# A nanobody against CcmA: reading the interface

The starting design is a 122-residue nanobody (VHH) that lies across strands and adjoining loops of the cell shape determination protein CcmA from Silvanigrellales, using both its CDR loops and its framework.

Target sequence, possibly one domain of the protein: MPFSLLGSQTFFQGKVILKGEARLAGHIEGTIISEDVLIIEESALIKGEIHGIVVEVSGVFEGNLHAAELLRLTPTARVEGDIAAYKLVVEEGAKLLGKLSSLDPPRHLKDDITLTVVS

Starting design: QWQLVESGGGLVQAGGSLRLSCTASGFTISDYVMGWYRQTAGNEREWVAFIGRRGSTLYADSVKGRFTISRDNAKNTVYLQMNSLKPEDTAVYYCAARDVRGLLTGDGKRYWGQGTPVTVSS

Predicted starting complex, target first:
């Protein structure tokens, strides 16, 4: 099954447009635009902007993240900055510091969601 | 004229299986991220599964290992194979399509099907 991979030994600075599925495990600074499923693996460090559709984060992200359909933060995720998503799933153990905006206003958070916000 | 038509829902006993189908007309699903949501009375629609244009998949924890999403672009159809069904899987299941081409322009089109009810009896 074709997909794009940036391995853990990679550093990239600039703008990346990902037409198909992508798995990012390295260090990226800049803007990522994903037109499919985007997986940010546990070893990844991403700084800047992510504009995606379905984004799963297991690594470290700092900056602005916009997910048009779904943002899922797995237990190892560490996210700092401004986050906007239609649906946000935050698994127990994930850390999110910063500002949340909903593309669809959230209703009550469930007990199994851990959310940390610094003002 | 754009539409998604779900089929395959019905009544099934716990432990059973159902295969849902969702066929698009008026557009080709090849440019779309496809997904399934479900809704119980009094609640918002909940994500179940997504499949990317090239077949990558994501599942909600509650269905992982039991449900399989797949797509057949030649038939313009997405499927949800539901195995080991539990009473808590009872819901109306909706197919969704998200246009990836609208991400950069902000169009953001999302299409919904009409829903197909699934009842899992104990």
């Amino acid at each position: 099954m074709p997909f794009s991979l940036l391995g853990s030994q990679t550093f990239f600075q600039g703008k990346v447009i990902l037409k198909g599925e992508a798995r990012l495990a390295g260090h990226i600074e800049g803007t990522i635009i994903s037109e499919d499923v985007l997986i940010i693996e546990e070893s990844a460090l991403i700084k800047g902007e992510i504009h995606g559709i379905v984004v799963e984060v297991s690594g470290v992200f700092e900056g602005n993240l916009h997910a048009a359909e779904l943002l899922r933060l797995t237990p190892t995720a560490r996210v700092e900055g401004d986050i906007a998503a239609y649906k946000l799933v935050v698994e127990e153990g994930a850390k999110l510091l910063g500002k949340l905006s909903s593309l669809d206003p959230p209703r009550h958070l469930k007990d199994d969601i851990t959310l940390t916000v610094v003002s | 004229q754009w539409q998604l038509v779900e089929s395959g829902g019905g009544l099934v006993q716990a432990g059973g299986s159902l295969r849902l189908s969702c066929t698009a007309s008026g557009f080709t699903i090849s440019d779309y991220v496809m997904g399934w949501y479900r809704q119980t009375a009094g609640n918002e629609r909940e994500w179940v599964a997504f499949i990317g244009r090239r077949g990558s998949t994501l599942y909600a924890d509650s269905v992982k290992g039991r449900f399989t999403i797949s797509r057949d672009n030649a038939k313009n159809t997405v499927y949800l194979q539901m195995n080991s069904l539990k009473p808590e899987d009872t819901a109306v299941y909706y197919c969704a399509a998200r246009d990836v081409r609208g991400l950069l322009t902000g169009d953001g089109k999302r299409y919904w099907g009409q829903g197909t009810p699934v009842t899992v009896s104990s």

All structures and outcomes here come from a computational model, and real binding may differ. Residues are numbered sequentially along each chain, not by an antibody scheme.

Binder residues V33, W47 and F50 cover a nonpolar patch formed by the target's I53, V54 and L70. Around it, binder R53, R110, D61 and E44 form salt bridges with target D36, E69, R72 and K87, respectively. Each variant is made from the running best, initially the starting design, and compared with it.

## CDR2 and the surface beneath it

What does S56Y, a change from serine to tyrosine in CDR2, do to the design?

Prediction: It is expected to hurt. The small serine rests against target E21, whereas with tyrosine the model cannot place the binder reliably. The ring may be too bulky for this spot, though there are no dependable new contacts to confirm that. The change is dropped.

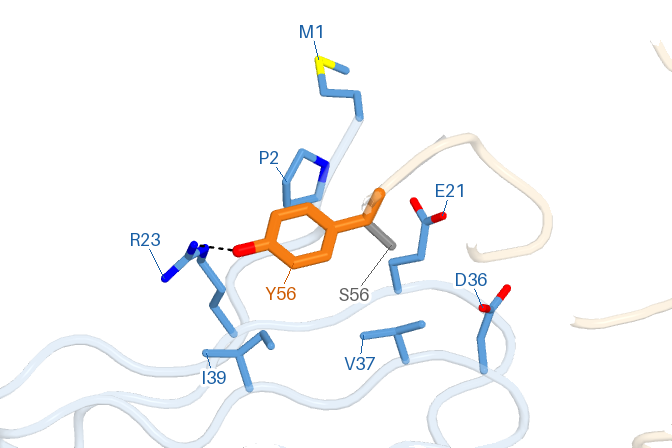
S56Y near target E21, D36 and V37, with the old side chain in gray, the new one in orange and target residues in blue. Dashes in these pictures mark polar contacts in a single prediction; the discussion ignores those that don't recur across predictions.

How does the design fare with F50Y, which adds a hydroxyl to a CDR2 ring?

Prediction: This variant scores below the running best. Phenylalanine lies against target V54, E69 and L70, and the tyrosine variant has no trustworthy binding position. A plausible reason is that burying a hydroxyl in largely nonpolar surroundings is costly unless it finds a hydrogen-bond partner. The binder keeps F50.

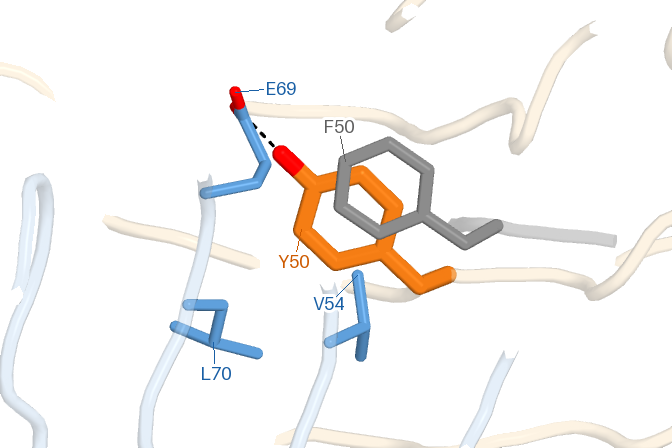
F50Y beside target V54, E69 and L70.

What follows when R53E reverses a charge in CDR2?

Prediction: The predicted effect is negative. Arginine forms a salt bridge and a backbone hydrogen bond with target D36, and also bonds to the backbone of target K19. With glutamate, the binder's placement becomes uncertain. An acid facing D36 would probably turn attraction into repulsion, and the change is set aside.

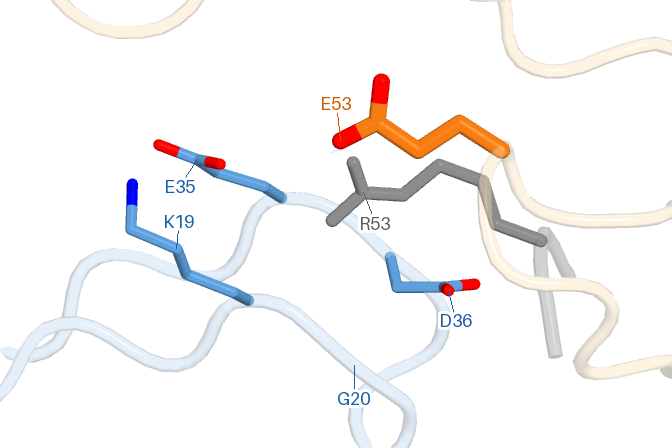
R53E with target K19, G20, E35 and D36.

Where does G52Y, replacing a CDR2 glycine with tyrosine, leave the design?

Prediction: It scores far below the running best. Glycine only grazes target D36 and V37, and no convincing complex emerges with tyrosine. Light contact need not mean spare room: glycine, having no side chain, may be what lets this loop approach so closely. Binder G52 stays.

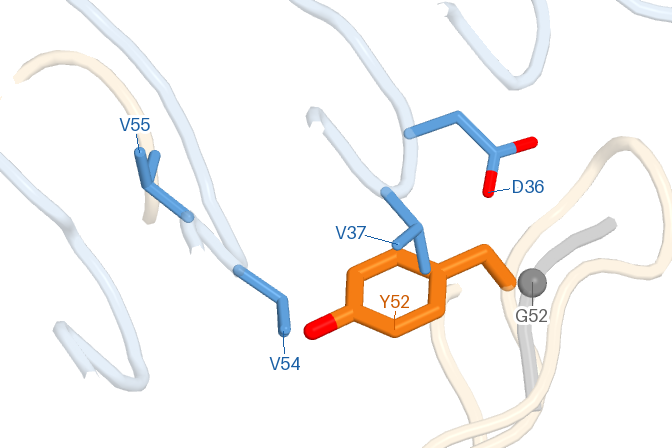
G52Y laid onto the earlier design's pose, near target D36, V37, V54 and V55.

## The CDR loops around target residues 33 to 37

Does L104R, which puts a positive charge in CDR3, alter the outlook?

Prediction: The variant scores about level with the running best. Leucine sits against target I33, while arginine gives that up and merely brushes target I17. The leucine contact therefore seems to contribute little, but the change offers no advantage and is not kept.

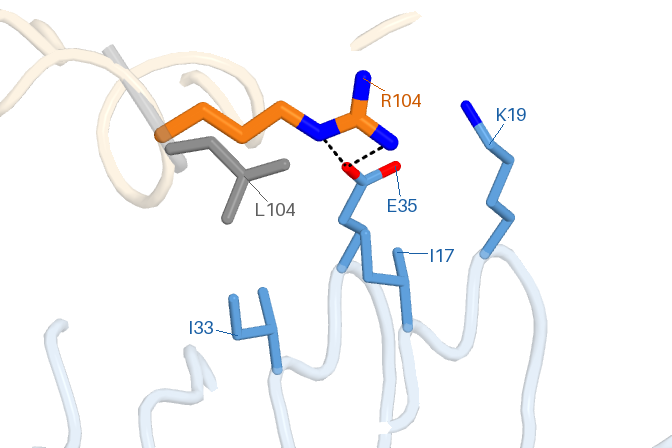
L104R among target I17, K19, I33 and E35.

What about an aromatic ring at the same position, L104F?

Prediction: The expected effect is neutral. Phenylalanine meets target I33 just as leucine does. Elsewhere, binder R98 gains a salt bridge with target E69, and binder L103 loses contact with target H51. Since leucine, arginine and phenylalanine fare alike, position 104 appears tolerant. Leucine remains.

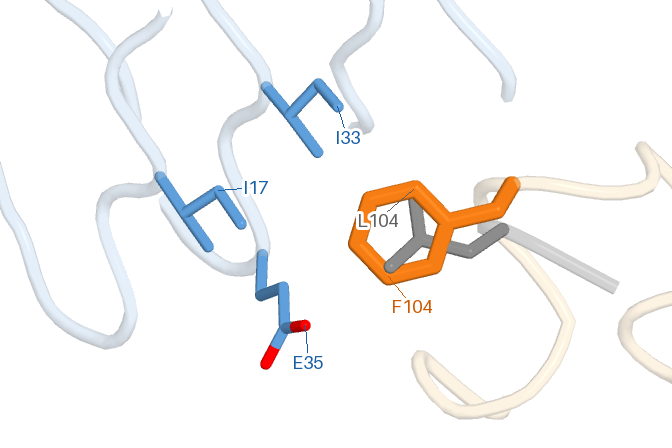
L104F near target I17, I33 and E35.

Back in CDR2, how does the branched side chain of G52I compare with glycine?

Prediction: This variant is expected to be a weaker binder. Glycine's faint contact with target D36 and V37 gives way to a complex that cannot be modelled with confidence. The setback is smaller than with tyrosine, which fits a cramped site, although a need for glycine's backbone flexibility is also possible. Glycine is retained.

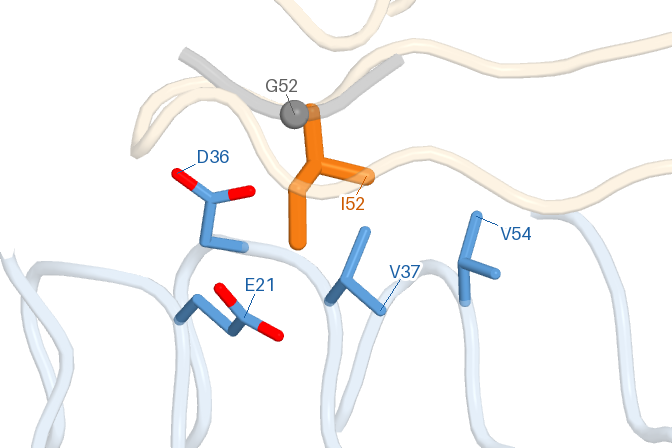
G52I laid onto the earlier design's pose, near target E21, D36, V37 and V54.

What comes of V33I, which lengthens a CDR1 side chain by one carbon?

Prediction: It is expected to help. Valine touches target I53, and isoleucine keeps that contact while reaching target D36 and V54 too. Binder V100 and L103 lose their contacts with target E35 and H51, respectively, but fuller coverage of the nonpolar patch seems to outweigh this. V33I is carried forward in the new running best.

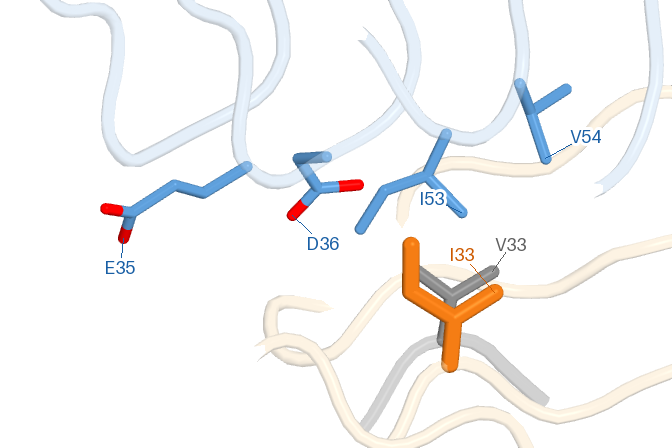
V33I beside target E35, D36, I53 and V54.

## Along CDR2, from target E21 to R72

How does the design respond to S56T, which adds a methyl group and keeps the hydroxyl?

Prediction: The predicted effect is positive. Where serine simply rests on target E21, threonine hydrogen-bonds to it through both backbone and side chain, and also touches target V37. Binder R53, R54 and G55 gain backbone hydrogen bonds to E21 as well.

Threonine's branch restricts backbone motion, so it may hold the loop in a shape that cradles the glutamate, without the bulk of tyrosine. S56T joins V33I in the running best.

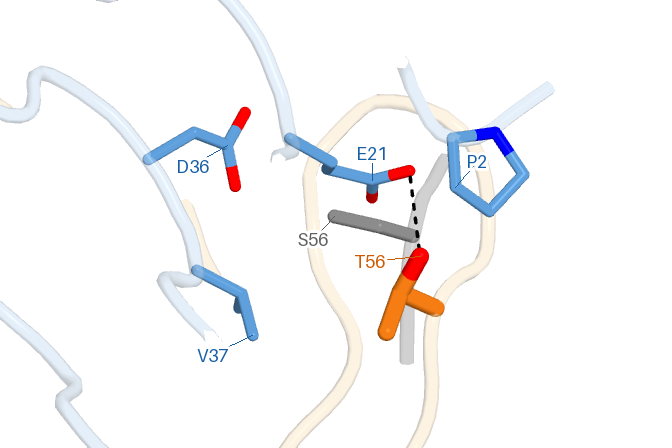
S56T with target P2, E21, D36 and V37.

L58I moves a branch point in CDR2 without altering side-chain size. What is the result?

Prediction: The variant scores above the running best and replaces it. Leucine at this stage contacts target V37, I39 and E56, whereas isoleucine contacts V54 and E56. Binder L104 also loses contact with target E35, G52 and I53. Isoleucine may fit more snugly against V54, but the contacts alone do not clearly explain the gain.

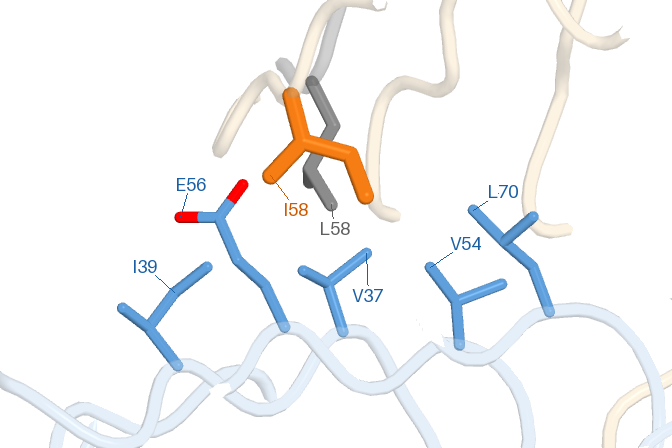
L58I among target V37, I39, V54, E56 and L70.

What happens when R53S trades a long, charged CDR2 side chain for a short, polar one?

Prediction: The change is expected to hurt. Serine preserves the backbone hydrogen bonds to target E21 and D36 and makes its own hydrogen bond to D36. However, the salt bridge and packing with D36 disappear, along with the bond to the backbone of target K19.

In CDR3, binder R98 gains contact with target A68, and binder V100 moves from target I53 to D36. A neutral hydroxyl apparently cannot replace arginine's charge and reach, so R53 stays.

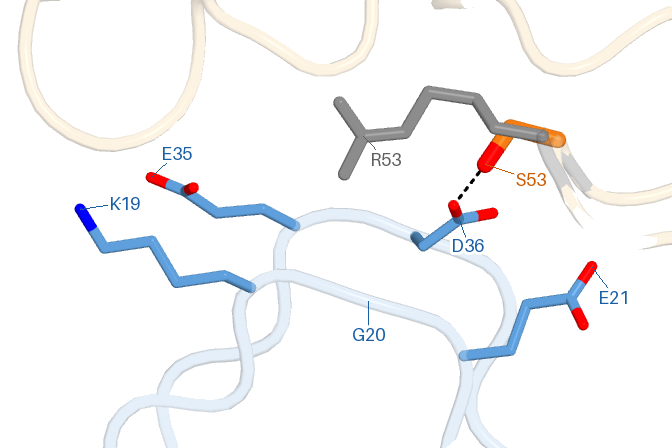
R53S near target K19, G20, E21, E35 and D36.

And what does serine do farther along CDR2, as I58S?

Prediction: This variant is expected to be a much weaker binder. Isoleucine lies against target V54 and E56, and with serine the model finds no reliable way to seat the nanobody. Taken with the leucine comparison, this suggests that the position needs nonpolar bulk, with shape as a further refinement. The running best keeps I58.

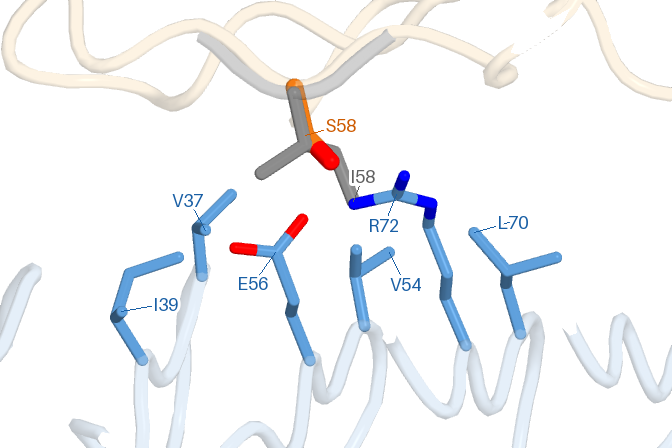
I58S laid onto the earlier design's pose, near target V37, I39, V54, E56, L70 and R72.

What is the effect of Y59F, which removes a hydroxyl at the end of CDR2?

Prediction: It is expected to make little difference. Both residues hydrogen-bond to target R72 through their backbone, which probably explains why the hydroxyl is dispensable. Binder L103 picks up a contact with target I53, to no evident benefit. The change is not carried forward.

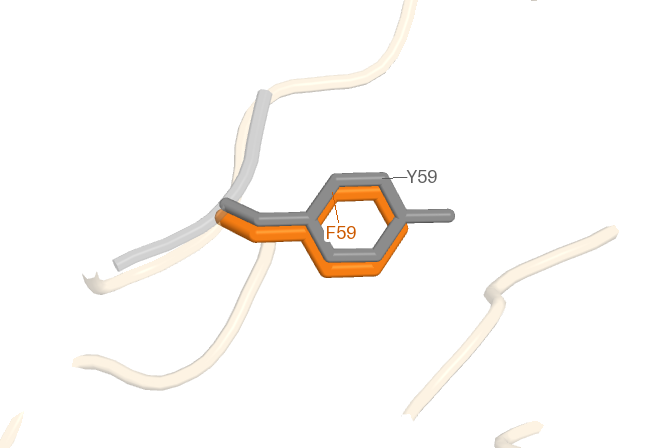
Y59F, with no target residue close enough to be drawn.

## CDR3 and CDR2 beside the target's E35–D36 loop

How does L103P, placing a proline in CDR3, compare with the running best?

Prediction: It is expected to be a stronger binder. Leucine in the running best touches target I33, and proline holds that contact while adding target G52. Its compact ring may nestle against the surface that a glycine leaves exposed, and its restricted backbone may steady CDR3. L103P enters the running best.

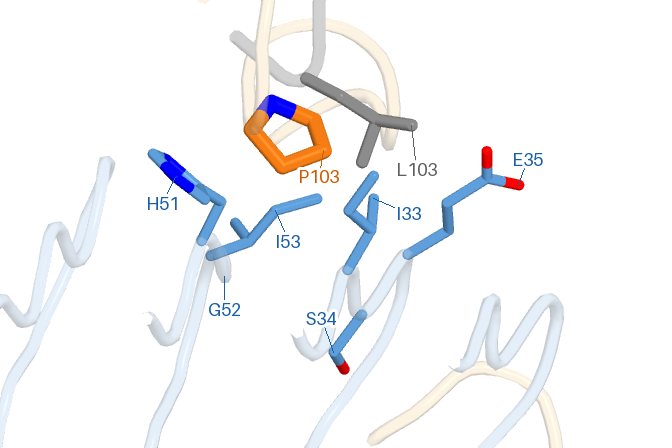
L103P with target I33, S34, E35, H51, G52 and I53.

How does R53L, making this CDR2 position nonpolar, turn out?

Prediction: The predicted effect is strongly negative. Leucine still lies against target D36 and keeps the backbone hydrogen bond to it, but loses the salt bridge and the hydrogen bonds to target K19, E21 and E35. The binder shifts on the target, and its R98 loses contact with target I53.

With glutamate and serine also falling short, the likely lesson is that these acidic loops favor a long, positively charged hydrogen-bond donor. Arginine is kept.

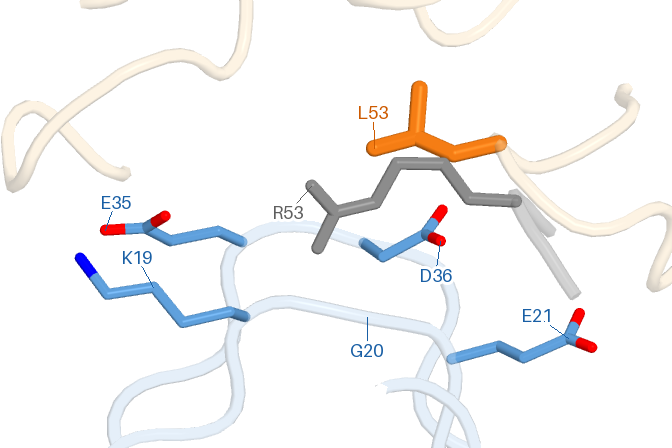
R53L beside target K19, G20, E21, E35 and D36.

## The whole interface

The best design overall combines V33I, S56T, L58I and L103P. It scores far above the starting design, and its interface is modelled with confidence.

Final design: QWQLVESGGGLVQAGGSLRLSCTASGFTISDYIMGWYRQTAGNEREWVAFIGRRGTTIYADSVKGRFTISRDNAKNTVYLQMNSLKPEDTAVYYCAARDVRGPLTGDGKRYWGQGTPVTVSS

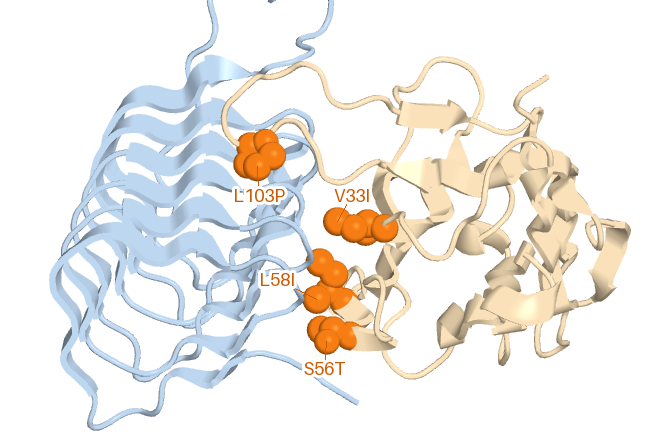
The final complex, with the target in pale blue, the binder in pale orange and the side chains that differ from the start as orange spheres.

The predictions favor closely fitted nonpolar side chains over the target's I53, V54 and L70: isoleucine at binder positions 33 and 58, and phenylalanine at 50. Toward the acidic loops bearing target E21 and D36, they favor a CDR2 with glycine at 52, arginine at 53 and threonine at 56. In CDR3, proline at 103 suits the surface at target I33 and G52.

Binder Y37, R98 and R110 engage target E69, while binder W47 and D61 meet target R72, though no variant tests these positions. Binder positions 59 and 104 accept the replacements tried without gain or loss.

The changes to avoid, according to the predictions, are added bulk at binder position 52, tyrosine at 50 or 56, a small polar residue at 58, and loss of the positive charge at 53.